# Fitting a nanobody to the helices of a TetR-like domain

A lysine stands out on the helical surface considered here, a positive charge among mostly hydrophobic side chains. It belongs to the target, a TetR-like C-terminal domain-containing protein from Paenibacillus. The binder is a nanobody of 116 residues.

Target sequence: MLFEHIYEHSAIYTVFMKSDMLIVLREKMFIALKKISTEELVYTRKDIDEELLIIYSLNALLGLIFHWVESSFKHSPAYMQEQLVKIINYHPTVAKTAIKGSTKR

Starting nanobody: EVQLVESGGGLVQAGGSLRLFCAASGFTDDYLFIAWLRQAPGKRREWVALIFDDGEIHYADSVKDRFTISRDNAKNTVSLQMNSLKPEDTAIYFCARLDFFFPLLWGQGTQVTVSS

The two are predicted to dock like this:
């Protein structure tokens, strides 16, 4: 849904693709989304610093979105959504980090 | 639902001036920016000027010092003053708004024709 929304309105993003305005746009989106996240979302985890969670999550999401924009929307919106879900659910282990020559079992 | 309506287009001789208006209906407050874009025949749509919600303004190099964007938040309007118009400014001019939780909104456009 998010990536489909961005793609459906990709004309505005492609207008800025080859200018330094893309960097400005990303900065403005981060500031605005941080304000919304701070003012309108309810956080129930007491053992996680809310500000750090917001900074981490927004930068990760914007990084993925703006990489996609800069690639001229190389991947489909469905692929981007699918990969985001997989990344969020990723639980890294040594076997999942592409270890050279290691096998067992 | 928010709708954008452009007005103020027309035919003008080179060196002349026009003022475009963009009016929103519905509601406002939660947007990233409001921008003027244009599309000349056979060309891709390009941005012309924009104003962020915090008031920061940017212009494309091709119109800098000739065009001025301004905003009246009380009237939910954005205007584009276009001075020293050139034939290459001939295009359909669009008002666009990016909202965080709502789709990007486009007006229908207003034609500006600059004759030599």
């Amino acid at each position: 849904m998010l990536f489909e929304h961005i793609y459906e309105h990709s004309a505005i993003y492609t207008v800025f693709m080859k200018s330094d305005m893309l960097i400005v746009l990303r900065e403005k989106m981060f500031i605005a989304l941080k304000k919304i996240s701070t003012e309108e979302l309810v956080y129930t985890r007491k053992d996680i610093d809310e500000e750090l969670l917001i900074i981490y999550s927004l930068n990760a999401l914007l990084g993925l979105i703006f990489h996609w924009v800069e690639s001229s929307f190389k991947h489909s919106p469905a692929y981007m959504q699918e990969q985001l879900v997989k990344i969020i659910n990723y639980h890294p282990t040594v076997a999942k980090t592409a270890i050279k020559g290691s096998t067992k079992r | 639902e928010v709708q954008l309506v452009e007005s103020g287009g027309g035919l003008v001789q080179a060196g002349g001036s026009l003022r475009l208006f963009c009016a929103a209906s519905g509601f406002t407050d939660d947007y990233l920016f409001i921008a003027w874009l244009r599309q000349a025949p056979g060309k891709r749509r390009e941005w012309v000027a924009l104003i962020f919600d915090d008031g920061e303004i940017h212009y494309a190099d091709s119109v800098k010092d000739r065009f001025t964007i301004s905003r009246d938040n009380a009237k939910n309007t954005v205007s584009l003053q276009m001075n020293s118009l050139k034939p290459e400014d001939t295009a359909i001019y669009f008002c666009a708004r990016l909202d965080f939780f709502f789709p990007l909104l486009w007006g229908q456009g207003t034609q500006v024709t600059v004759s030599s």

Numbering runs sequentially along each chain and follows no antibody convention. All structures and outcomes described here come from computed models of the interface, and none has been measured.

At the start, that lysine, Lys28, forms salt bridges with Asp54 and Glu56 in the nanobody's CDR2 loop. CDR1, CDR2 and the framework cover the target's hydrophobic stretch from Ile12 to Met29, while CDR3 reaches its His5, His9 and Ile36. Each trial mutates the best design so far, called the incumbent, and is compared with it.

## Trial 1: Phe33 to Tyr

The likely effect of mutating Phe33 to Tyr is that binding gets weaker. In CDR1, the phenylalanine rests against the target's Ile12, Phe16 and Leu25, none of which offers a side-chain partner for a hydroxyl. Burying that polar group may be costly, but the variant's pose is too uncertain to confirm this. The starting design remains the incumbent.

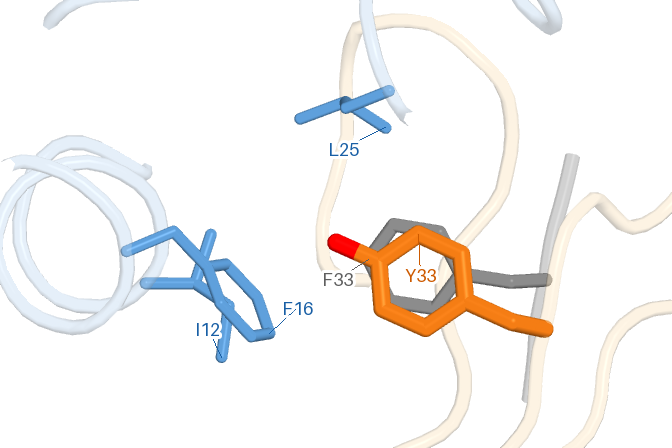
Phe33 to Tyr beside the target's Ile12, Phe16 and Leu25, with the old side chain gray, the new one orange and target residues blue. Dashes in these pictures mark polar contacts in a single prediction; the text follows the consensus of the predictions, so the two can differ.

## Trial 2: Leu104 to Ile

In our computational screen, Leu104 to Ile is predicted to leave binding about unchanged. Both isomers at this CDR3 position lie against the target's His9 and Ile12, and isoleucine adds a backbone hydrogen bond to His9. Elsewhere, the binder's Leu37 gains contact with target Val15, while its Leu32 loses target Met29. These small shifts may cancel, and leucine stays.

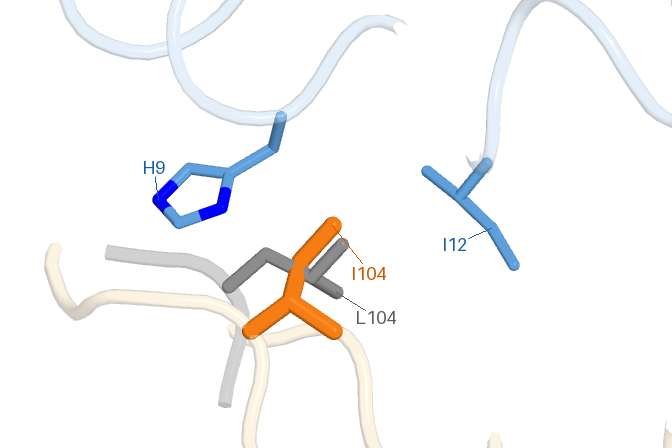
Leu104 to Ile, with the target's His9 and Ile12.

## Trial 3: Leu50 to Pro and Leu98 to Asp

Together, Leu50 to Pro and Leu98 to Asp are expected to make the binder less potent at binding the target. Leu50 in CDR2 covers the target's Phe16 and Met21, whereas Leu98 in CDR3 only grazes its Tyr13 and Leu25. Proline could distort the backbone, and aspartate brings charge to nonpolar surroundings. With no reliable pose and both mutations present, neither can be singled out. Both are dropped.

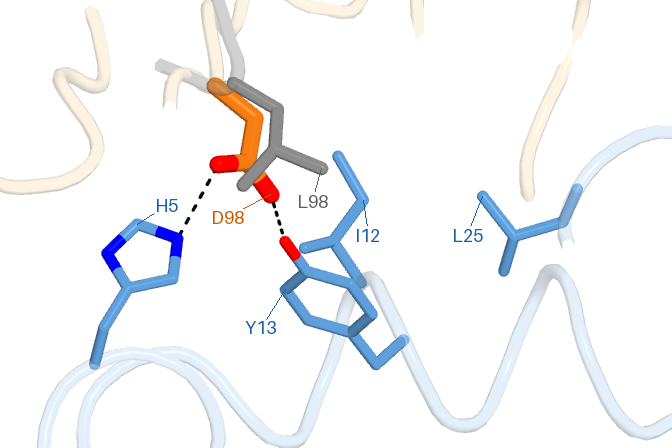
Leu98 to Asp, with the target's His5, Ile12, Tyr13 and Leu25.

## Trial 4: Glu56 to Gln and His58 to Trp

With Glu56 to Gln and His58 to Trp, the modelled grip on the target loosens. In the incumbent's CDR2, Glu56 pairs with target Lys28 and His58 touches target Met21. One mutation removes a charge, and the other introduces a much larger ring. The model cannot place the variant with confidence, so the cause stays open and the incumbent stands.

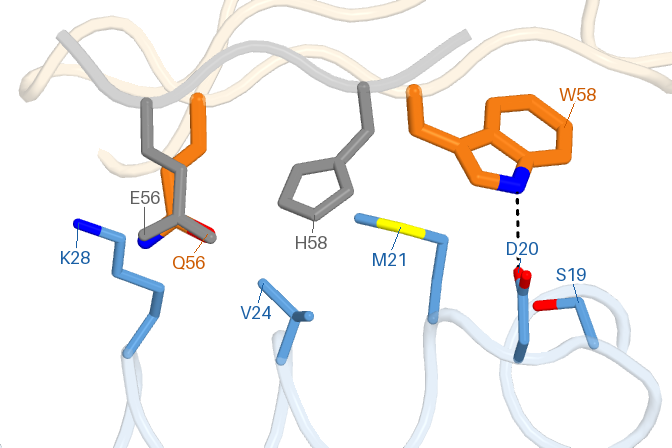
Glu56 to Gln and His58 to Trp, with the target's Ser19, Asp20, Met21, Val24 and Lys28.

## Trial 5: Leu98 to Ile

Leu98 to Ile is likely to make binding neither stronger nor weaker. Where leucine brushes the target's Tyr13 and Leu25, isoleucine settles against its Ile12. The binder's Leu32 meanwhile loses contact with target Leu25. The result looks like an even trade of hydrophobic packing, and Leu98 is retained.

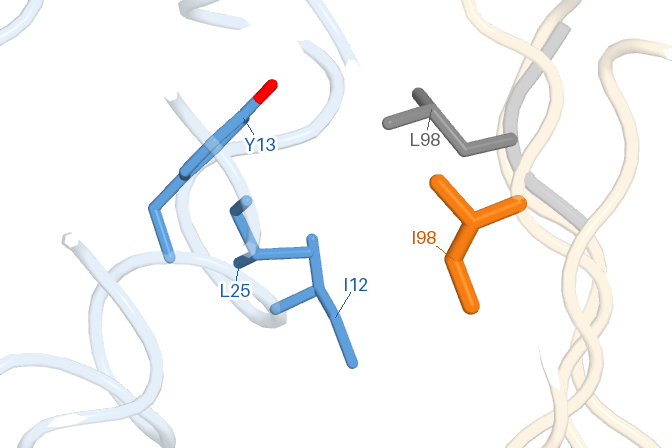
Leu98 to Ile, with the target's Ile12, Tyr13 and Leu25.

## Trial 6: Phe52 to Ala and Phe102 to Ile

The combination of Phe52 to Ala and Phe102 to Ile is predicted to weaken binding greatly. Phe52 in CDR2 spans the target's Met21, Val24 and Lys28, while Phe102 in CDR3 makes only glancing contact with its His5. Losing the ring at 52 seems the larger disturbance, but this pair cannot establish that, and it yields no dependable pose. Neither mutation is kept.

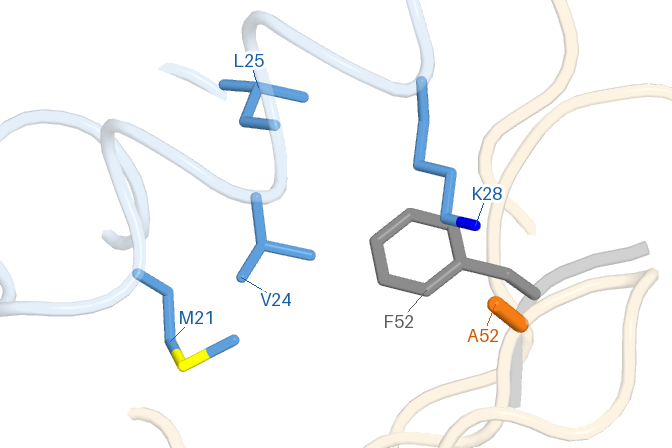
Phe52 to Ala, with the target's Met21, Val24, Leu25 and Lys28.

## Trial 7: Phe52 to Met

Phe52 to Met renders the binder much less potent in the prediction. Methionine is hydrophobic and fairly large, but its flexible chain lacks the flat face that phenylalanine presents to the target's Met21, Val24 and Lys28. The pose is again uncertain. This time the loss traces to position 52 alone, and the mutation is discarded.

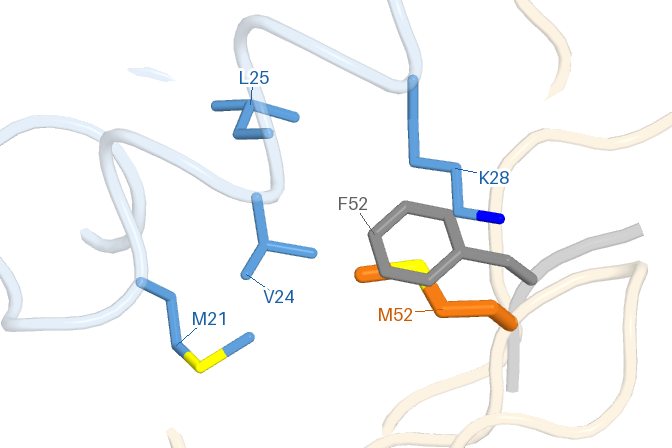
Phe52 to Met, with the target's Met21, Val24, Leu25 and Lys28.

## Trial 8: Phe52 to Leu

The computed grip of the Phe52 to Leu variant loosens sharply. No trustworthy pose shows what becomes of the contacts with the target's Met21, Val24 and Lys28. Since neither a branched nor a flexible hydrophobic chain can stand in, the position probably needs the breadth and rigidity of an aromatic ring. Phe52 stays.

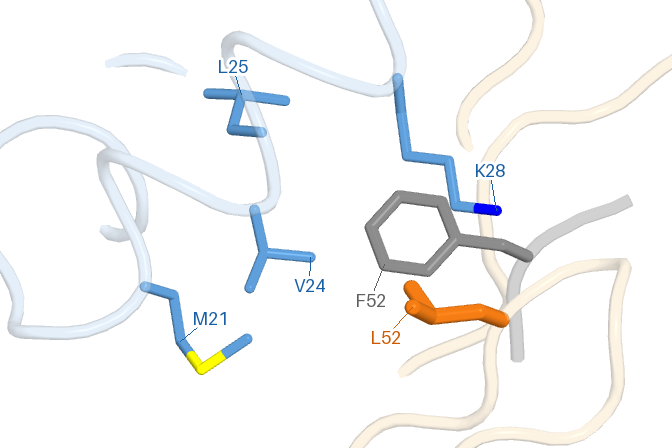
Phe52 to Leu, with the target's Met21, Val24, Leu25 and Lys28.

## Trial 9: Pro103 to Ser and Leu104 to Val

The likely effect of Pro103 to Ser with Leu104 to Val is that binding gets much stronger. Proline merely rests against target His5, whereas serine hydrogen-bonds to it. Valine keeps leucine's packing on the target's His9 and Ile12 and adds a backbone hydrogen bond to His9.

Neighboring CDR3 residues shift too: the backbone of Phe101 bonds to target His5, and Phe102 reaches target Ile6. The binder's Leu37 gains target Val15, although its Leu32 and Phe33 lose target Leu25 and Ile12, respectively. The loop appears to seat itself better, but the credit belongs to the pair, and the His9 bond brought no net gain in trial 2. This variant becomes the incumbent.

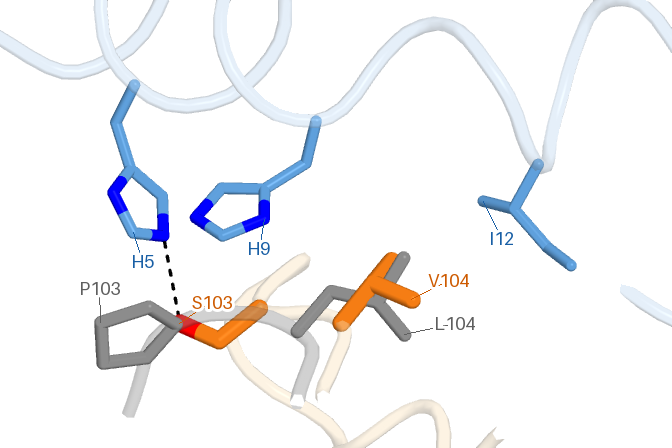
Pro103 to Ser and Leu104 to Val, with the target's His5, His9 and Ile12.

## Trial 10: Phe33 to Trp

Phe33 to Trp is predicted to strengthen binding. The incumbent's phenylalanine touches the target's Phe16 and Leu25; tryptophan leaves Phe16 and extends across Leu25, Lys28 and Met29. The binder's Leu32 gives up target Lys28, but its Tyr31, His58 and Leu98 gain target Ala32, Val24 and Ile12, respectively. The broad indole plausibly covers this helix better, without the projecting hydroxyl of tyrosine. Trp33 is carried forward.

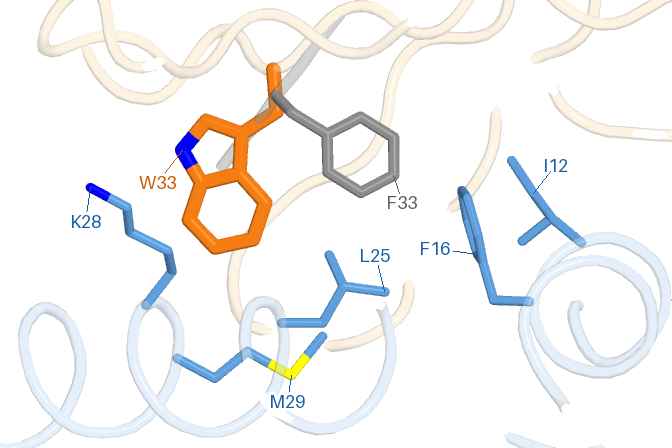
Phe33 to Trp, with the target's Ile12, Phe16, Leu25, Lys28 and Met29.

## Trial 11: Val104 to Ile

Val104 to Ile is expected to leave the binder less potent. Both residues make the backbone hydrogen bond to target His9 and pack against His9 and Ile12, but only valine also touches target Tyr13 in this comparison. The extra carbon may keep the loop from settling as closely. Valine remains.

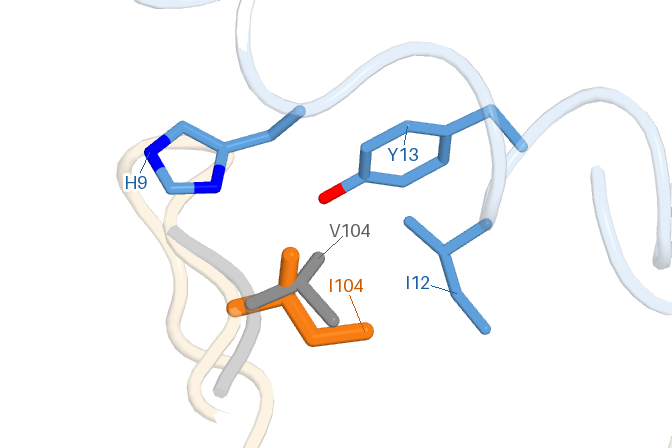
Val104 to Ile, with the target's His9, Ile12 and Tyr13.

## Trial 12: Glu56 to Gln

The modelled grip of the Glu56 to Gln variant neither tightens nor loosens. A hydrogen bond to target Lys28 replaces the salt bridge and packing, and evidently suffices, perhaps because the binder's Asp54 still supplies a negative charge. This casts suspicion on His58 to Trp in trial 4, although the incumbent has changed since then. Glu56 is retained.

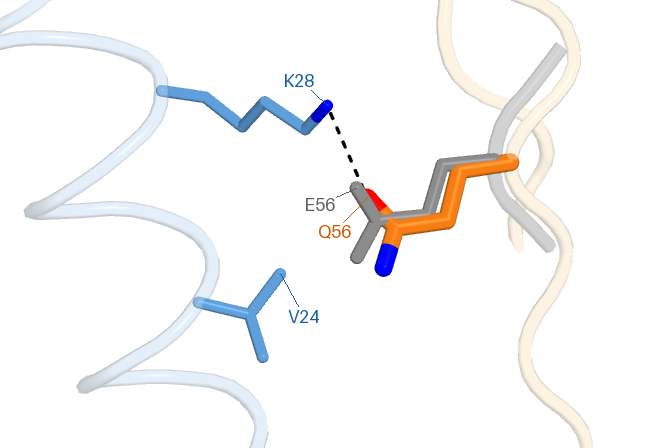
Glu56 to Gln, with the target's Val24 and Lys28.

## Trial 13: Trp33 to Ile

With Trp33 to Ile, binding is likely to get much weaker. Of tryptophan's target partners, Leu25, Lys28 and Met29, isoleucine reaches only Leu25. The binder's Leu32 and Leu98 pick up some of the abandoned surface, but its Tyr31, Phe52 and His58 lose target Ala32, Leu25 and Val24, respectively. The large ring thus seems to support its neighbors' packing as well as its own. Trp33 stays.

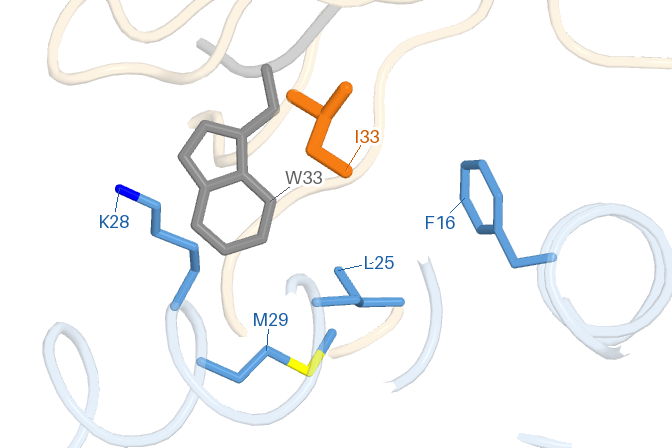
Trp33 to Ile, with the target's Phe16, Leu25, Lys28 and Met29.

## Trial 14: Phe100 to Pro

Our screen predicts that Phe100 to Pro strengthens binding. Though much smaller, proline at this CDR3 position keeps contact with the target's Met29, Ala32 and Leu33. It loses target Ile36, which the binder's Phe101 takes over. The binder's Leu98 also gains target Leu25, while its Phe52 loses target Met21. These exchanges alone do not explain the gain; proline may help by holding the loop in a suitable shape. The variant becomes the incumbent.

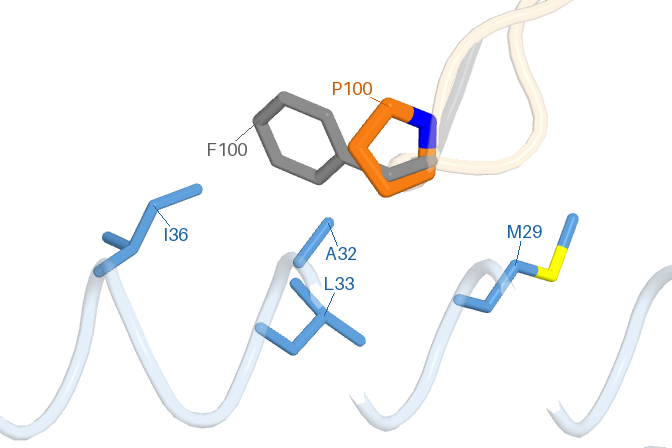
Phe100 to Pro, with the target's Met29, Ala32, Leu33 and Ile36.

## Trial 15: Phe102 to Tyr

Phe102 to Tyr lowers the binder's predicted potency. Peripheral in the starting design, Phe102 now sits in a pocket lined by the target's Ile6, Tyr13, Met29, Leu62, Ile65 and Phe66. Tyrosine loses Tyr13 and Leu62, and the binder's Leu98 slips off target Leu25. The hydroxyl is probably too polar or too bulky for this largely nonpolar recess, and the mutation is dropped.

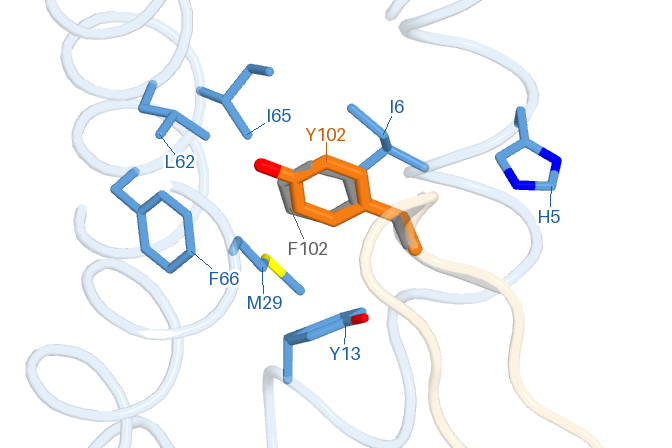
Phe102 to Tyr, with the target's His5, Ile6, Tyr13, Met29, Leu62, Ile65 and Phe66.

## Trial 16: Phe102 to Val

The computed grip of the Phe102 to Val variant loosens greatly. Valine gives up the whole pocket, instead touching target Ile36 and making a backbone hydrogen bond to target His5. The binder's Tyr31 loses target Ala32 and Ile36, its Glu56 no longer packs against target Lys28, and its Asp61 approaches the like-charged target Asp20. New contacts from the binder's Leu98 and Phe101 do not compensate. Valine seems too short to anchor the loop, and Phe102 stays.

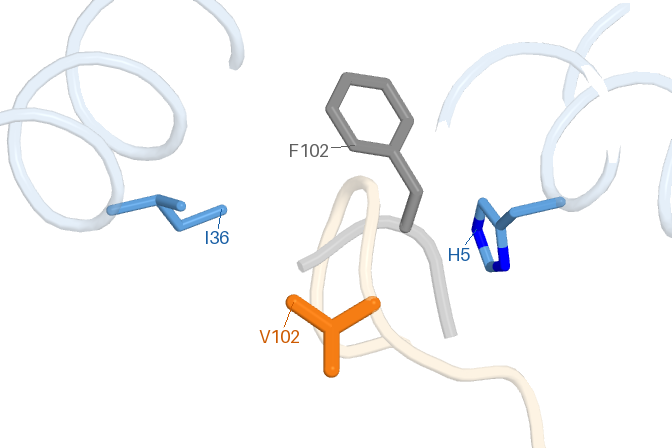
Phe102 to Val, with the old binder superposed on the new pose and the target's His5 and Ile36 drawn.

## What this target wants from a binder

The best design overall comes from trial 14 and carries Phe33 to Trp, Phe100 to Pro, Pro103 to Ser and Leu104 to Val. Its interface is modelled with confidence, and its predicted binding is much stronger than that of the start.

Final nanobody: EVQLVESGGGLVQAGGSLRLFCAASGFTDDYLWIAWLRQAPGKRREWVALIFDDGEIHYADSVKDRFTISRDNAKNTVSLQMNSLKPEDTAIYFCARLDPFFSVLWGQGTQVTVSS

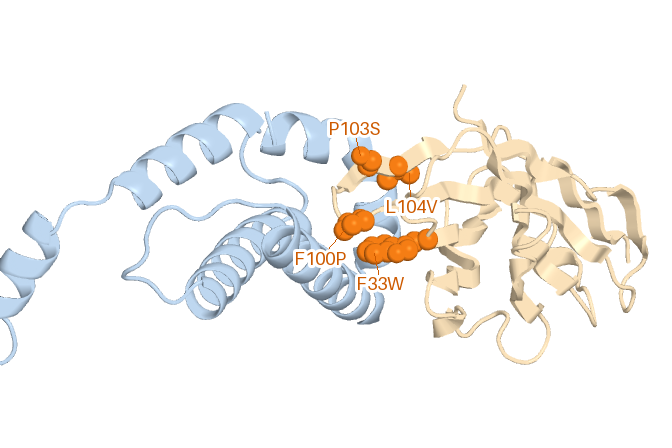
The whole final complex, with the target pale blue, the binder pale orange and the side chains that differ from the start as orange spheres.

The predictions favor aromatic side chains at three binder positions. Trp33 covers the target's Leu25, Lys28 and Met29; Phe52 lies across its Val24, Leu25 and Lys28; and Phe102 fills the pocket that reaches its Leu62, Ile65 and Phe66. The binder's Leu37, Trp47, Leu50 and Trp106 provide hydrophobic cover around the target's Ile12, Val15, Phe16 and Met21, though none was varied alone.

Around Phe102, the models prefer compact residues: proline at 100, and serine at 103 together with valine at 104, which hydrogen-bond to the target's His5 and His9, respectively. Target Lys28 pairs with the binder's Asp54 and Glu56, but neutral glutamine serves about as well at 56.

The predictions argue against aliphatic replacements for the rings at 33, 52 and 102, against tyrosine at 33 or 102, and against enlarging Val104 once Ser103 is present. They favor broad rings on the target's hydrophobic patches, with small residues seating CDR3 against its histidines.